# Substitutions in a minibinder against a CheX-like protein

The target was a chemotaxis phosphatase CheX-like domain-containing protein from Magnetococcaceae.

Target sequence: MDKDALINALKATVPEVMGTMAWAEVGYAGEEHHDTLTLDQEVGGLIRLLGENEEGLVGISCNKRIASELVSRIVGLSVDELLAEDLIDGVAELTNMICGGMKTKAEMKHLDLSPPVAIIGGSYIAQWKTLNGSEVLTFLLEGENFHVHLSL

Starting binder: MKQTVPVKYAGLRFKVELEDGIIRVKIDKNSPKFSLENVEKYRDDIADIAYAVFGGDDLPLFIEIED

Modelled complex:
């Protein structure tokens, strides 16, 4: 898998998903390398990328306020109407939409995507060991960080 | 002390708990795709997720079914 192609696809698909599904405007703030894949905020999603001879991980992380706002808009409920199950289901679906859009924009039709993992936790909610570390893309949504994590 | 983290994976809802150095995974039998077959099919994935949550792949881990 071409890491730069996946990064560029993510940089395009995240604003598209946010705009189309949640009517949310996002800016891009940059990327940096980390030694592990760590879902570093209250809410996380993860999908495993399954290629012919290689595997990868794509994760998302954000705080609960942002996750609730996004999920409420995607499902058509107010934030006050969201049940805990609505939130975790919506996080799983958001992860699917981002990774699916990434796959399409990167033109990787043979790339299989695992079922999404959705986690609602504390400050350091999950960490995966990775062979080559991860790249973390930071998007700004309503003044808060929305992180996308890529490990190949 | 007890830390509880709700997770959804492959149509199974579960909680990952750490208490006294033991990881317990409590699977909600009312999950949309609950069956003992699916629990077994995804057991290794569920364990990997639980270890990712608490960072302790050498801790005892038990998977339980909960109402």
């Amino acid at each position: 898998m071409d890491k730069d192609a996946l990064i560029n696809a993510l940089k395009a698909t995240v604003p598209e998903v946010m705009g189309t599904m949640a009517w949310a405007e996002v800016g891009y703030a940059g990327e940096e390398h980390h030694d592990t894949l760590t879902l570093d905020q209250e809410v996380g999603g993860l999908i495993r990328l399954l290629g012919e001879n290689e595997e990868g991980l794509v994760g998302i992380s954000c705080n609960k306020r942002i996750a609730s706002e996004l999920v409420s808009r995607i499902v058509g409920l107010s934030v006050d109407e969201l049940l805990a199950e609505d939130l975790i289901d919506g996080v799983a679906e958001l992860t699917n939409m981002i990774c699916g859009g990434m796959k399409t924009k990167a033109e990787m039709k043979h790339l299989d995507l695992s079922p999404p993992v959705a986690i609602i936790g504390g400050s350091y909610i999950a960490q995966w060991k990775t062979l080559n570390g991860s790249e973390v893309l930071t998007f700004l949504l309503e003044g808060e960080n929305f992180h996308v994590h890529l490990s190949l | 002390m007890k830390q509880t983290v709700p997770v959804k994976y492959a149509g199974l809802r579960f909680k990952v708990e750490l208490e006294d150095g033991i990881i317990r995974v409590k699977i909600d039998k009312n999950s949309p795709k609950f069956s003992l077959e699916n629990v077994e099919k995804y057991r290794d994935d569920i364990a990997d997720i639980a270890y990712a949550v608490f960072g302790g792949d050498d801790l005892p881990l038990f998977i339980e079914i909960e109402d």

Nothing was tested at the bench; every structure and every effect on binding was a computed prediction.

## R13L and A52Y

The first variant changed the binder's R to L at position 13 and A to Y at position 52. R13, on the second strand, had formed a salt bridge with target E85. A52, on the first helix, had packed against target W128 and made a backbone hydrogen bond with Q127.

The pair appeared to compromise predicted binding severely, and no reliable binding arrangement emerged. Tyrosine may have been too bulky where the backbones met, but the two effects could not be separated.

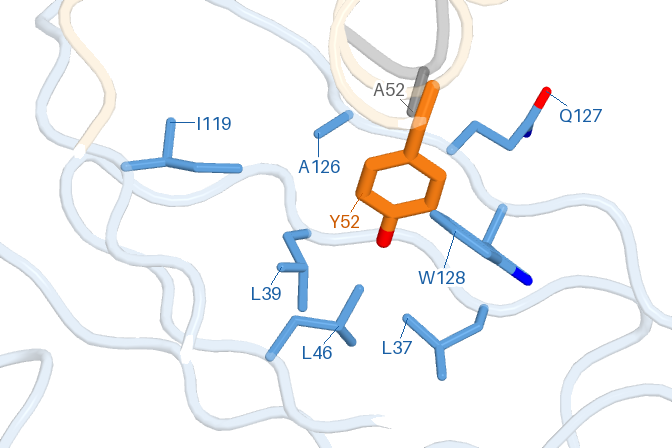
A52Y near target A126, Q127 and W128, with the old side chain gray, the new one orange and target residues blue. In every panel, a dashed line is a polar contact in that particular model; the description keeps to bonds found in a majority of the models.

## V5T, V7K and V53A

This variant combined V to T at position 5, V to K at position 7 and V to A at position 53. On the first strand, V5 had brushed target I119, I120 and G121, while V7 had rested on I119. Helical V53 had grazed I119, I125 and A126.

Modelled binding dropped steeply, and the binder could not be placed with confidence. All three substitutions reduced hydrophobic surface around target I119, a plausible shared cost.

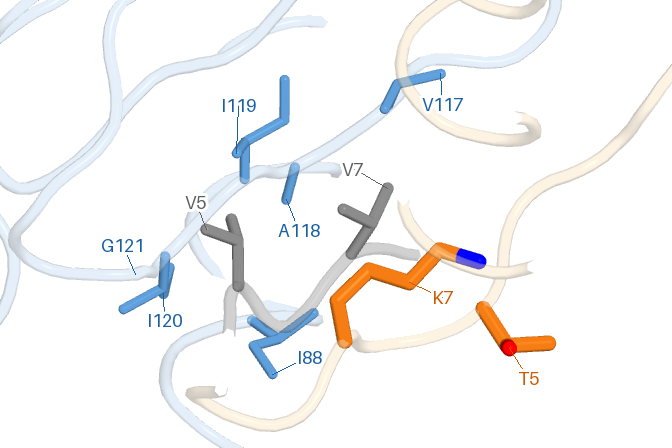
V7K and V5T beside target V117 through G121.

## K8D and A52E

Next came K to D at position 8 and A to E at position 52. K8, on the first strand, had lain against target I88, formed a salt bridge with D89 and paired its backbone with A118. A52 had contacted target Q127 and W128.

The predicted effect was highly unfavorable, leaving no dependable complex. Aspartate is short and a poor strand former, and glutamate may have been awkward against W128, but neither was tested alone.

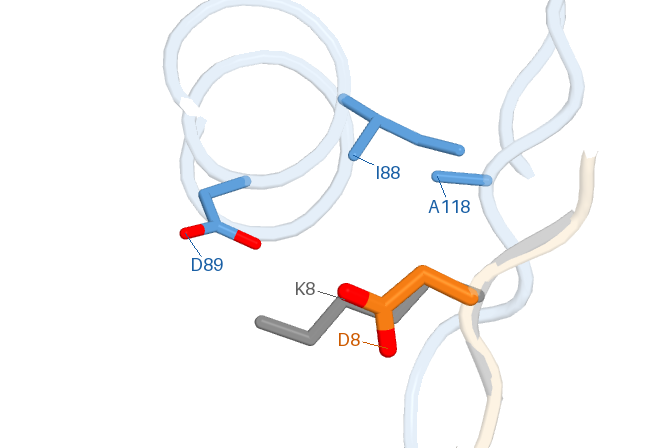
K8D laid onto the earlier design's pose, near target I88, D89 and A118.

## Y9E and V53I

The substitutions were Y to E at position 9 and V to I at position 53. Y9, on the first strand, had covered target P115 and V117, and V53 had lightly touched I119, I125 and A126.

The model indicated a much weaker interface and found no convincing placement. Replacing an aromatic ring with a charge on a nonpolar patch was a likely cost, although the larger isoleucine could also have contributed.

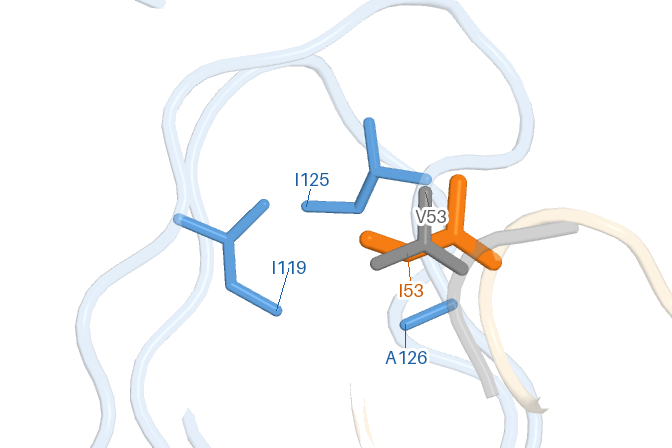
V53I laid onto the earlier design's pose, near target I119, I125 and A126.

## R13E

A single substitution, R to E at position 13, altered the residue that had been paired with target E85.

With this change, the binder was expected to bind far less strongly. E13 sat close to target E85 and D89, so attraction had probably turned into repulsion.

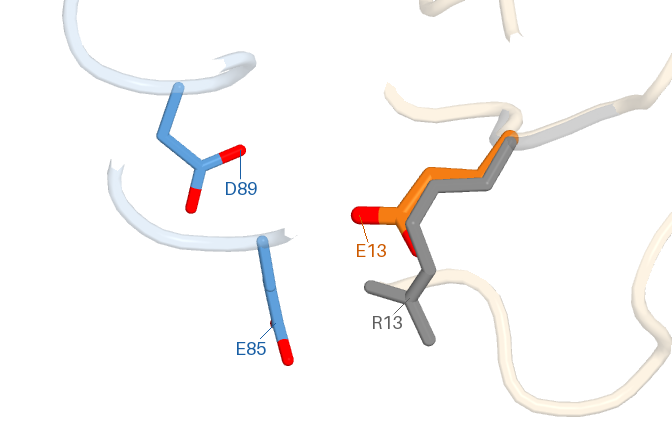
R13E beside target E85 and D89.

## V53A

Here V to A at position 53 was made alone. The valine had only skimmed target I119, I125 and A126.

The substitution appeared to do great harm to predicted binding. A53 made faint contact with target Y124, I125 and A126 and no longer reached I119. Such light contacts hardly explained the size of the loss; valine may have filled a small space or supported the binder's helix. This substitution could also have accounted for the earlier triple variant's result.

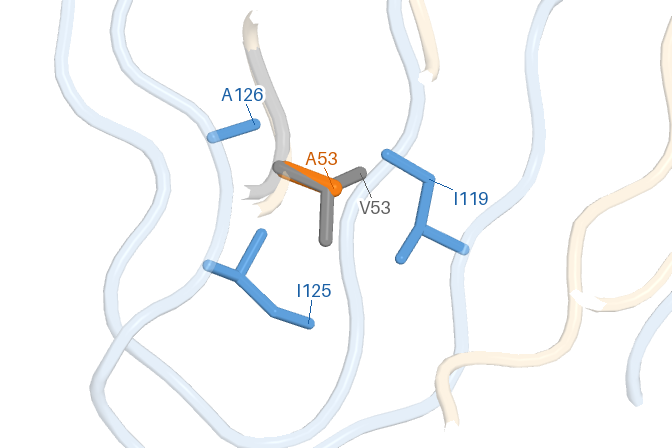
V53A near target I119, I125 and A126.

## K8E and V53A

This variant paired K to E at position 8 with V to A at position 53. K8 had contacted target I88, D89 and A118, and V53 had bordered I119, I125 and A126.

Binding fell sharply, per the model, with no trustworthy arrangement of the chains. Since V53A had been so costly alone, the result said little about K8E.

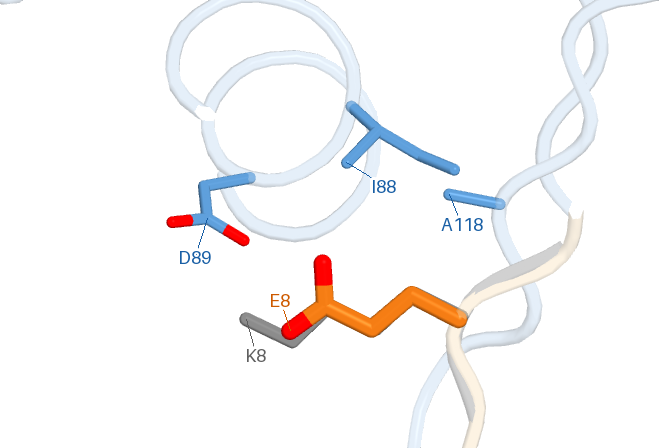
K8E laid onto the earlier design's pose, near target I88, D89 and A118.

## V7L, A52N and V53L

Three side chains were enlarged: V to L at position 7, A to N at position 52 and V to L at position 53. The originals had touched target I119, Q127 and W128, and I119, I125 and A126, respectively.

The computed effect on binding was strongly unfavorable. Yet L7 and N52 kept the old contacts, and L53 added a light touch on target Y124. Crowding was possible, but the contacts offered no clear cause.

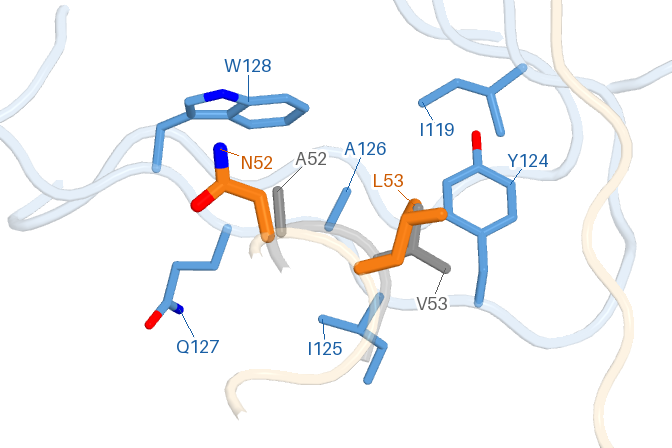
A52N and V53L beside target I119 and Y124 through W128.

## Q3K and G55A

The starting binder, still the best design so far, received Q to K at position 3 on the first strand and G to A at position 55 in a loop. Neither original residue had contacted the target consistently.

The model indicated a stronger interface, and both substitutions were carried forward. K3 brushed target S123 and A55 brushed I125. These small additions may have helped, as might a stiffer loop without glycine, but neither substitution could be credited individually.

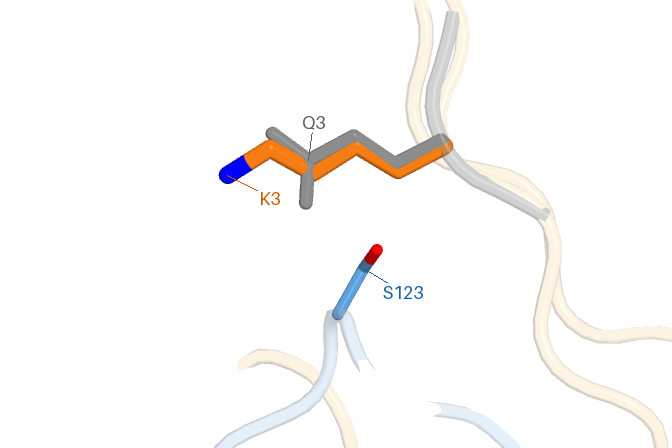
Q3K beside target S123.

## V7T and K8A

The next variant carried V to T at position 7 and K to A at position 8. V7 had packed against target I119, and K8 had contacted I88, D89 and A118.

It was predicted to bind less strongly than the best design so far. T7 only grazed target I88 and V117 through I119. A8 kept the I88 contact and the backbone bond to A118 but lost D89. Looser packing from either residue could have been responsible.

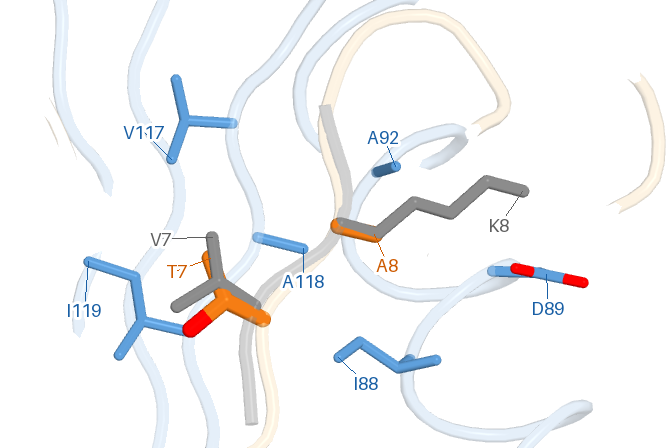
K8A and V7T near target I88, D89 and V117 through I119.

## D57N

The substitution D to N at position 57 altered a loop residue that had formed a salt bridge with target K129.

It appeared neutral for predicted binding and was not kept. N57 made only slight contact with K129, suggesting that the bridge contributed little, as is common for charge pairs exposed to water.

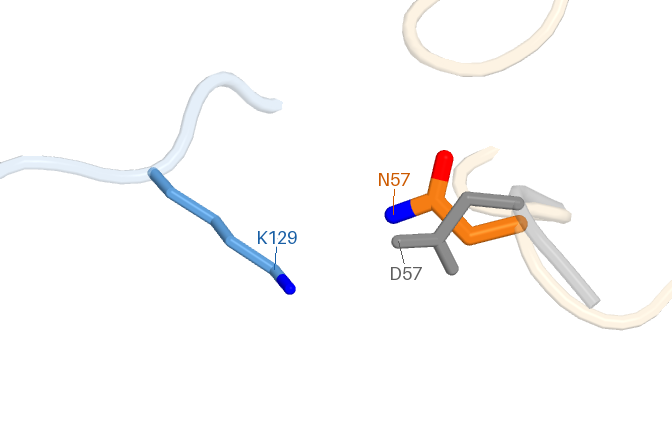
D57N beside target K129.

## P6M

This variant changed P to M at position 6 on the first strand, where proline had made a backbone hydrogen bond with target I120.

Modelled binding rose, and this became the best design so far. M6 kept that bond, while binder V7 lost its packing against target I119, so the contacts did not explain the gain. Proline lacks a backbone NH and fits strands poorly, and its removal may have eased pairing with the target strand.

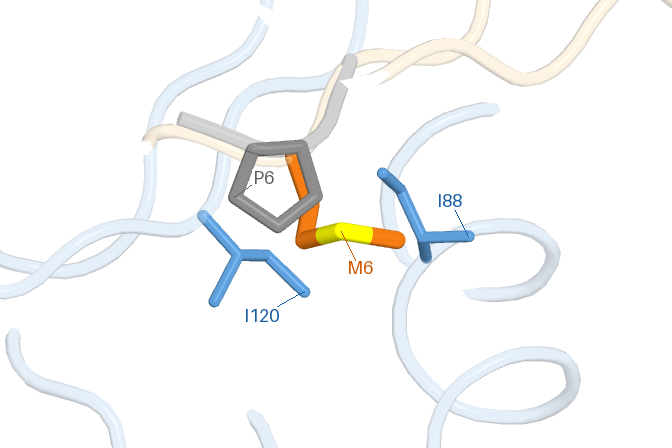
P6M near target I88 and I120.

## A10M

The substitution A to M at position 10 affected the loop after the first strand, where alanine had rested on target P115.

The predicted effect was very unfavorable. M10 still lay against P115 and binder M6 gained packing on target I88, but binder Y9 lost its hold on P115. The longer side chain may have pushed its aromatic neighbor out of place.

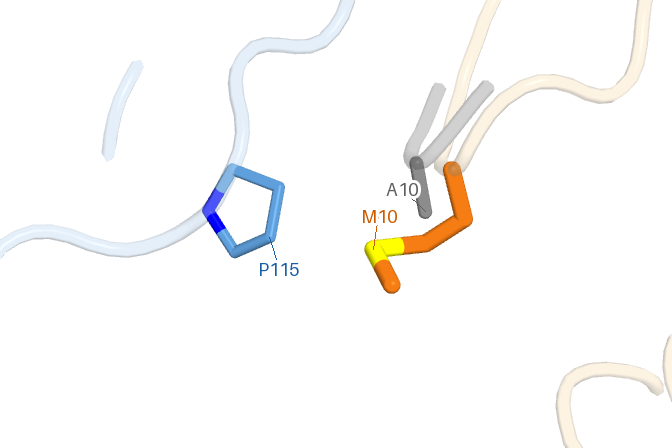
A10M beside target P115.

## A10G

The same alanine, which had contacted target P115, was changed from A to G at position 10.

The model indicated an interface of about equal strength, and alanine was retained. G10 lightly touched target P115 and P116. Together with the methionine result, this suggested that staying small mattered more here than the methyl group's packing.

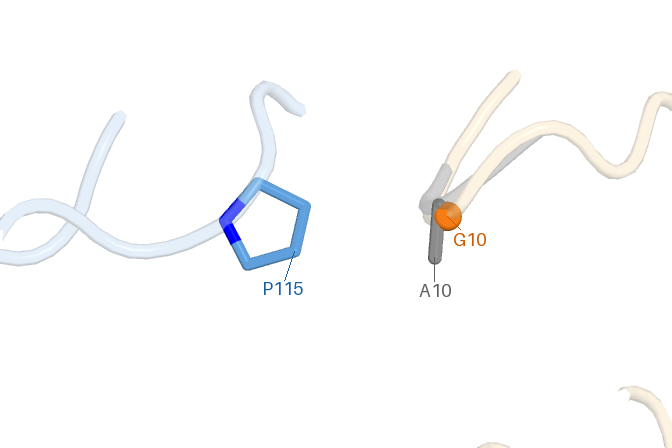
A10G beside target P115.

## V5A, R13Y and D48E

This variant combined V to A at position 5, R to Y at position 13 and D to E at position 48. In the best design so far, V5 had packed against target I119 and Y124, and R13 had lain against E85 while forming a salt bridge with D89. D48, on the first helix, had lacked a stable target contact.

The variant was expected to bind more strongly, and all three substitutions were carried forward. A5 kept only target Y124. Y13 spread over target E85, I88 and D89 and hydrogen-bonded to D89, while the longer E48 reached target R48 to form a salt bridge. Elsewhere, binder K3 packed against target S123, binder T4 made a backbone hydrogen bond to it, and binder V7 regained target I119. The first strand seemed better seated, though no single substitution could be credited.

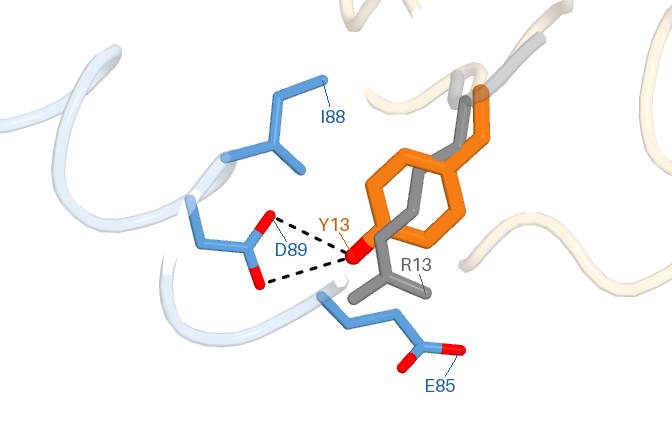
R13Y beside target E85, I88 and D89.

## A10S and D57N

Two loop residues changed, A to S at position 10 and D to N at position 57. A10 had rested on target P115, and D57 had paired with K129.

Predicted binding appeared essentially unchanged, and neither was kept. S10 skimmed target P115 and P116, and N57 skimmed K129. This agreed with a tolerance for small residues at position 10 and a dispensable charge at position 57.

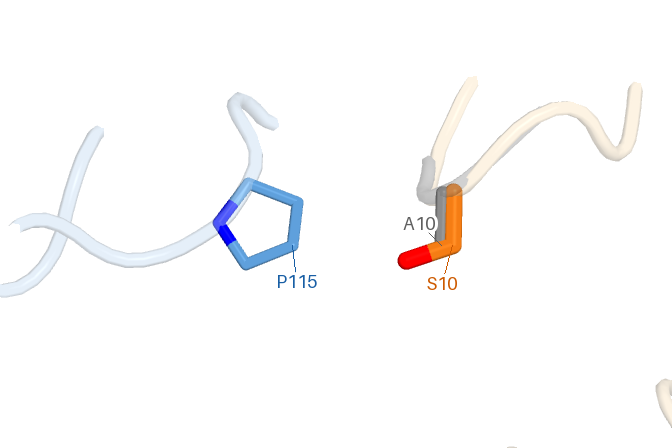
A10S beside target P115.

## M6E and E48D

The substitutions were M to E at position 6 and E to D at position 48. M6 had by now settled against target I88 while retaining its backbone bond to I120, and E48 had paired with target R48.

Binding held steady, per the model, and the best design so far stood. E6 kept the backbone bond but lost I88, and D48 lost the salt bridge. Neither side-chain contact seemed essential, supporting the idea that the earlier gain at position 6 came from removing proline.

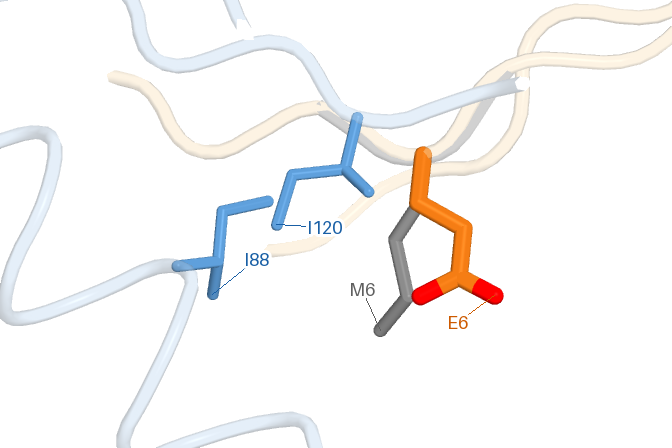
M6E near target I88 and I120.

## K8E and Y13F

This variant carried K to E at position 8 and Y to F at position 13. K8 had contacted target I88 and A118 and formed a salt bridge with D89. Y13 had covered E85, I88 and D89, with a hydrogen bond to D89.

The computed effect was about neutral, and neither substitution was adopted. Despite lying near a like charge, E8 packed against target I88 and D89, hydrogen-bonded to the D89 backbone and stayed paired with A118. F13 kept E85 and I88 but lost D89. Packing and backbone bonds apparently mattered more than polar contacts with the D89 side chain, and V53A became the likelier cause of the earlier K8E and V53A result.

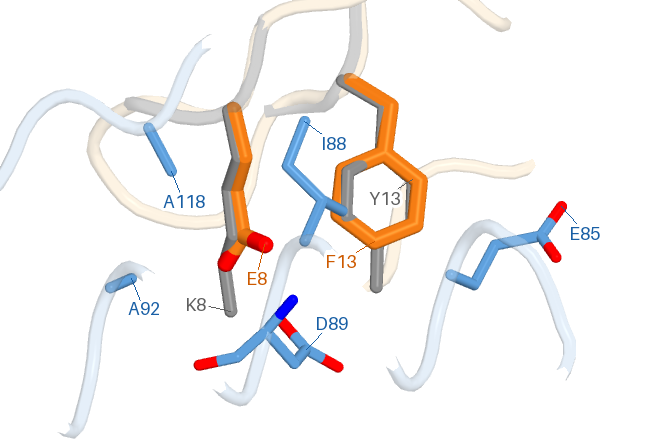
K8E and Y13F near target E85, I88, D89, A92 and A118.

## What the predictions favored

The best design overall carried Q3K, V5A, P6M, R13Y, D48E and G55A. It was predicted to bind far better than the starting binder, with a confidently modelled interface.

Final binder: MKKTAMVKYAGLYFKVELEDGIIRVKIDKNSPKFSLENVEKYRDDIAEIAYAVFAGDDLPLFIEIED

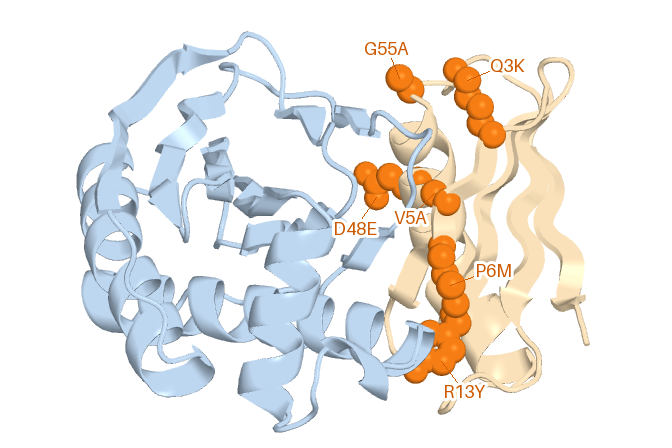
The whole final complex, with the target pale blue, the binder pale orange and side chains that differ from the start shown as orange spheres.

The predictions favored a binder anchored by backbone hydrogen bonds, from positions 6 and 8 to target I120 and A118, and from positions 52 and 53 to target I125 through Q127. Nonpolar side chains completed the interface: binder V7 on target I119, Y9 on P115 and V117, I49 on V117, A52 on W128, and A5, V53 and F54 on Y124.

Position 6 did better without proline, position 10 suited alanine, glycine or serine, and position 13 accepted an aromatic ring against target E85 and I88. Position 8 accommodated a long side chain of either charge, with glutamate tolerated alongside F13. The salt bridges from positions 48 and 57 seemed optional.

The clearest things to avoid in the predictions were glutamate at position 13, methionine at position 10 and alanine at position 53. Every variant that altered V7, Y9, A52 or V53 also fared worse, so keeping them was the safer course, although only V53 was changed in isolation.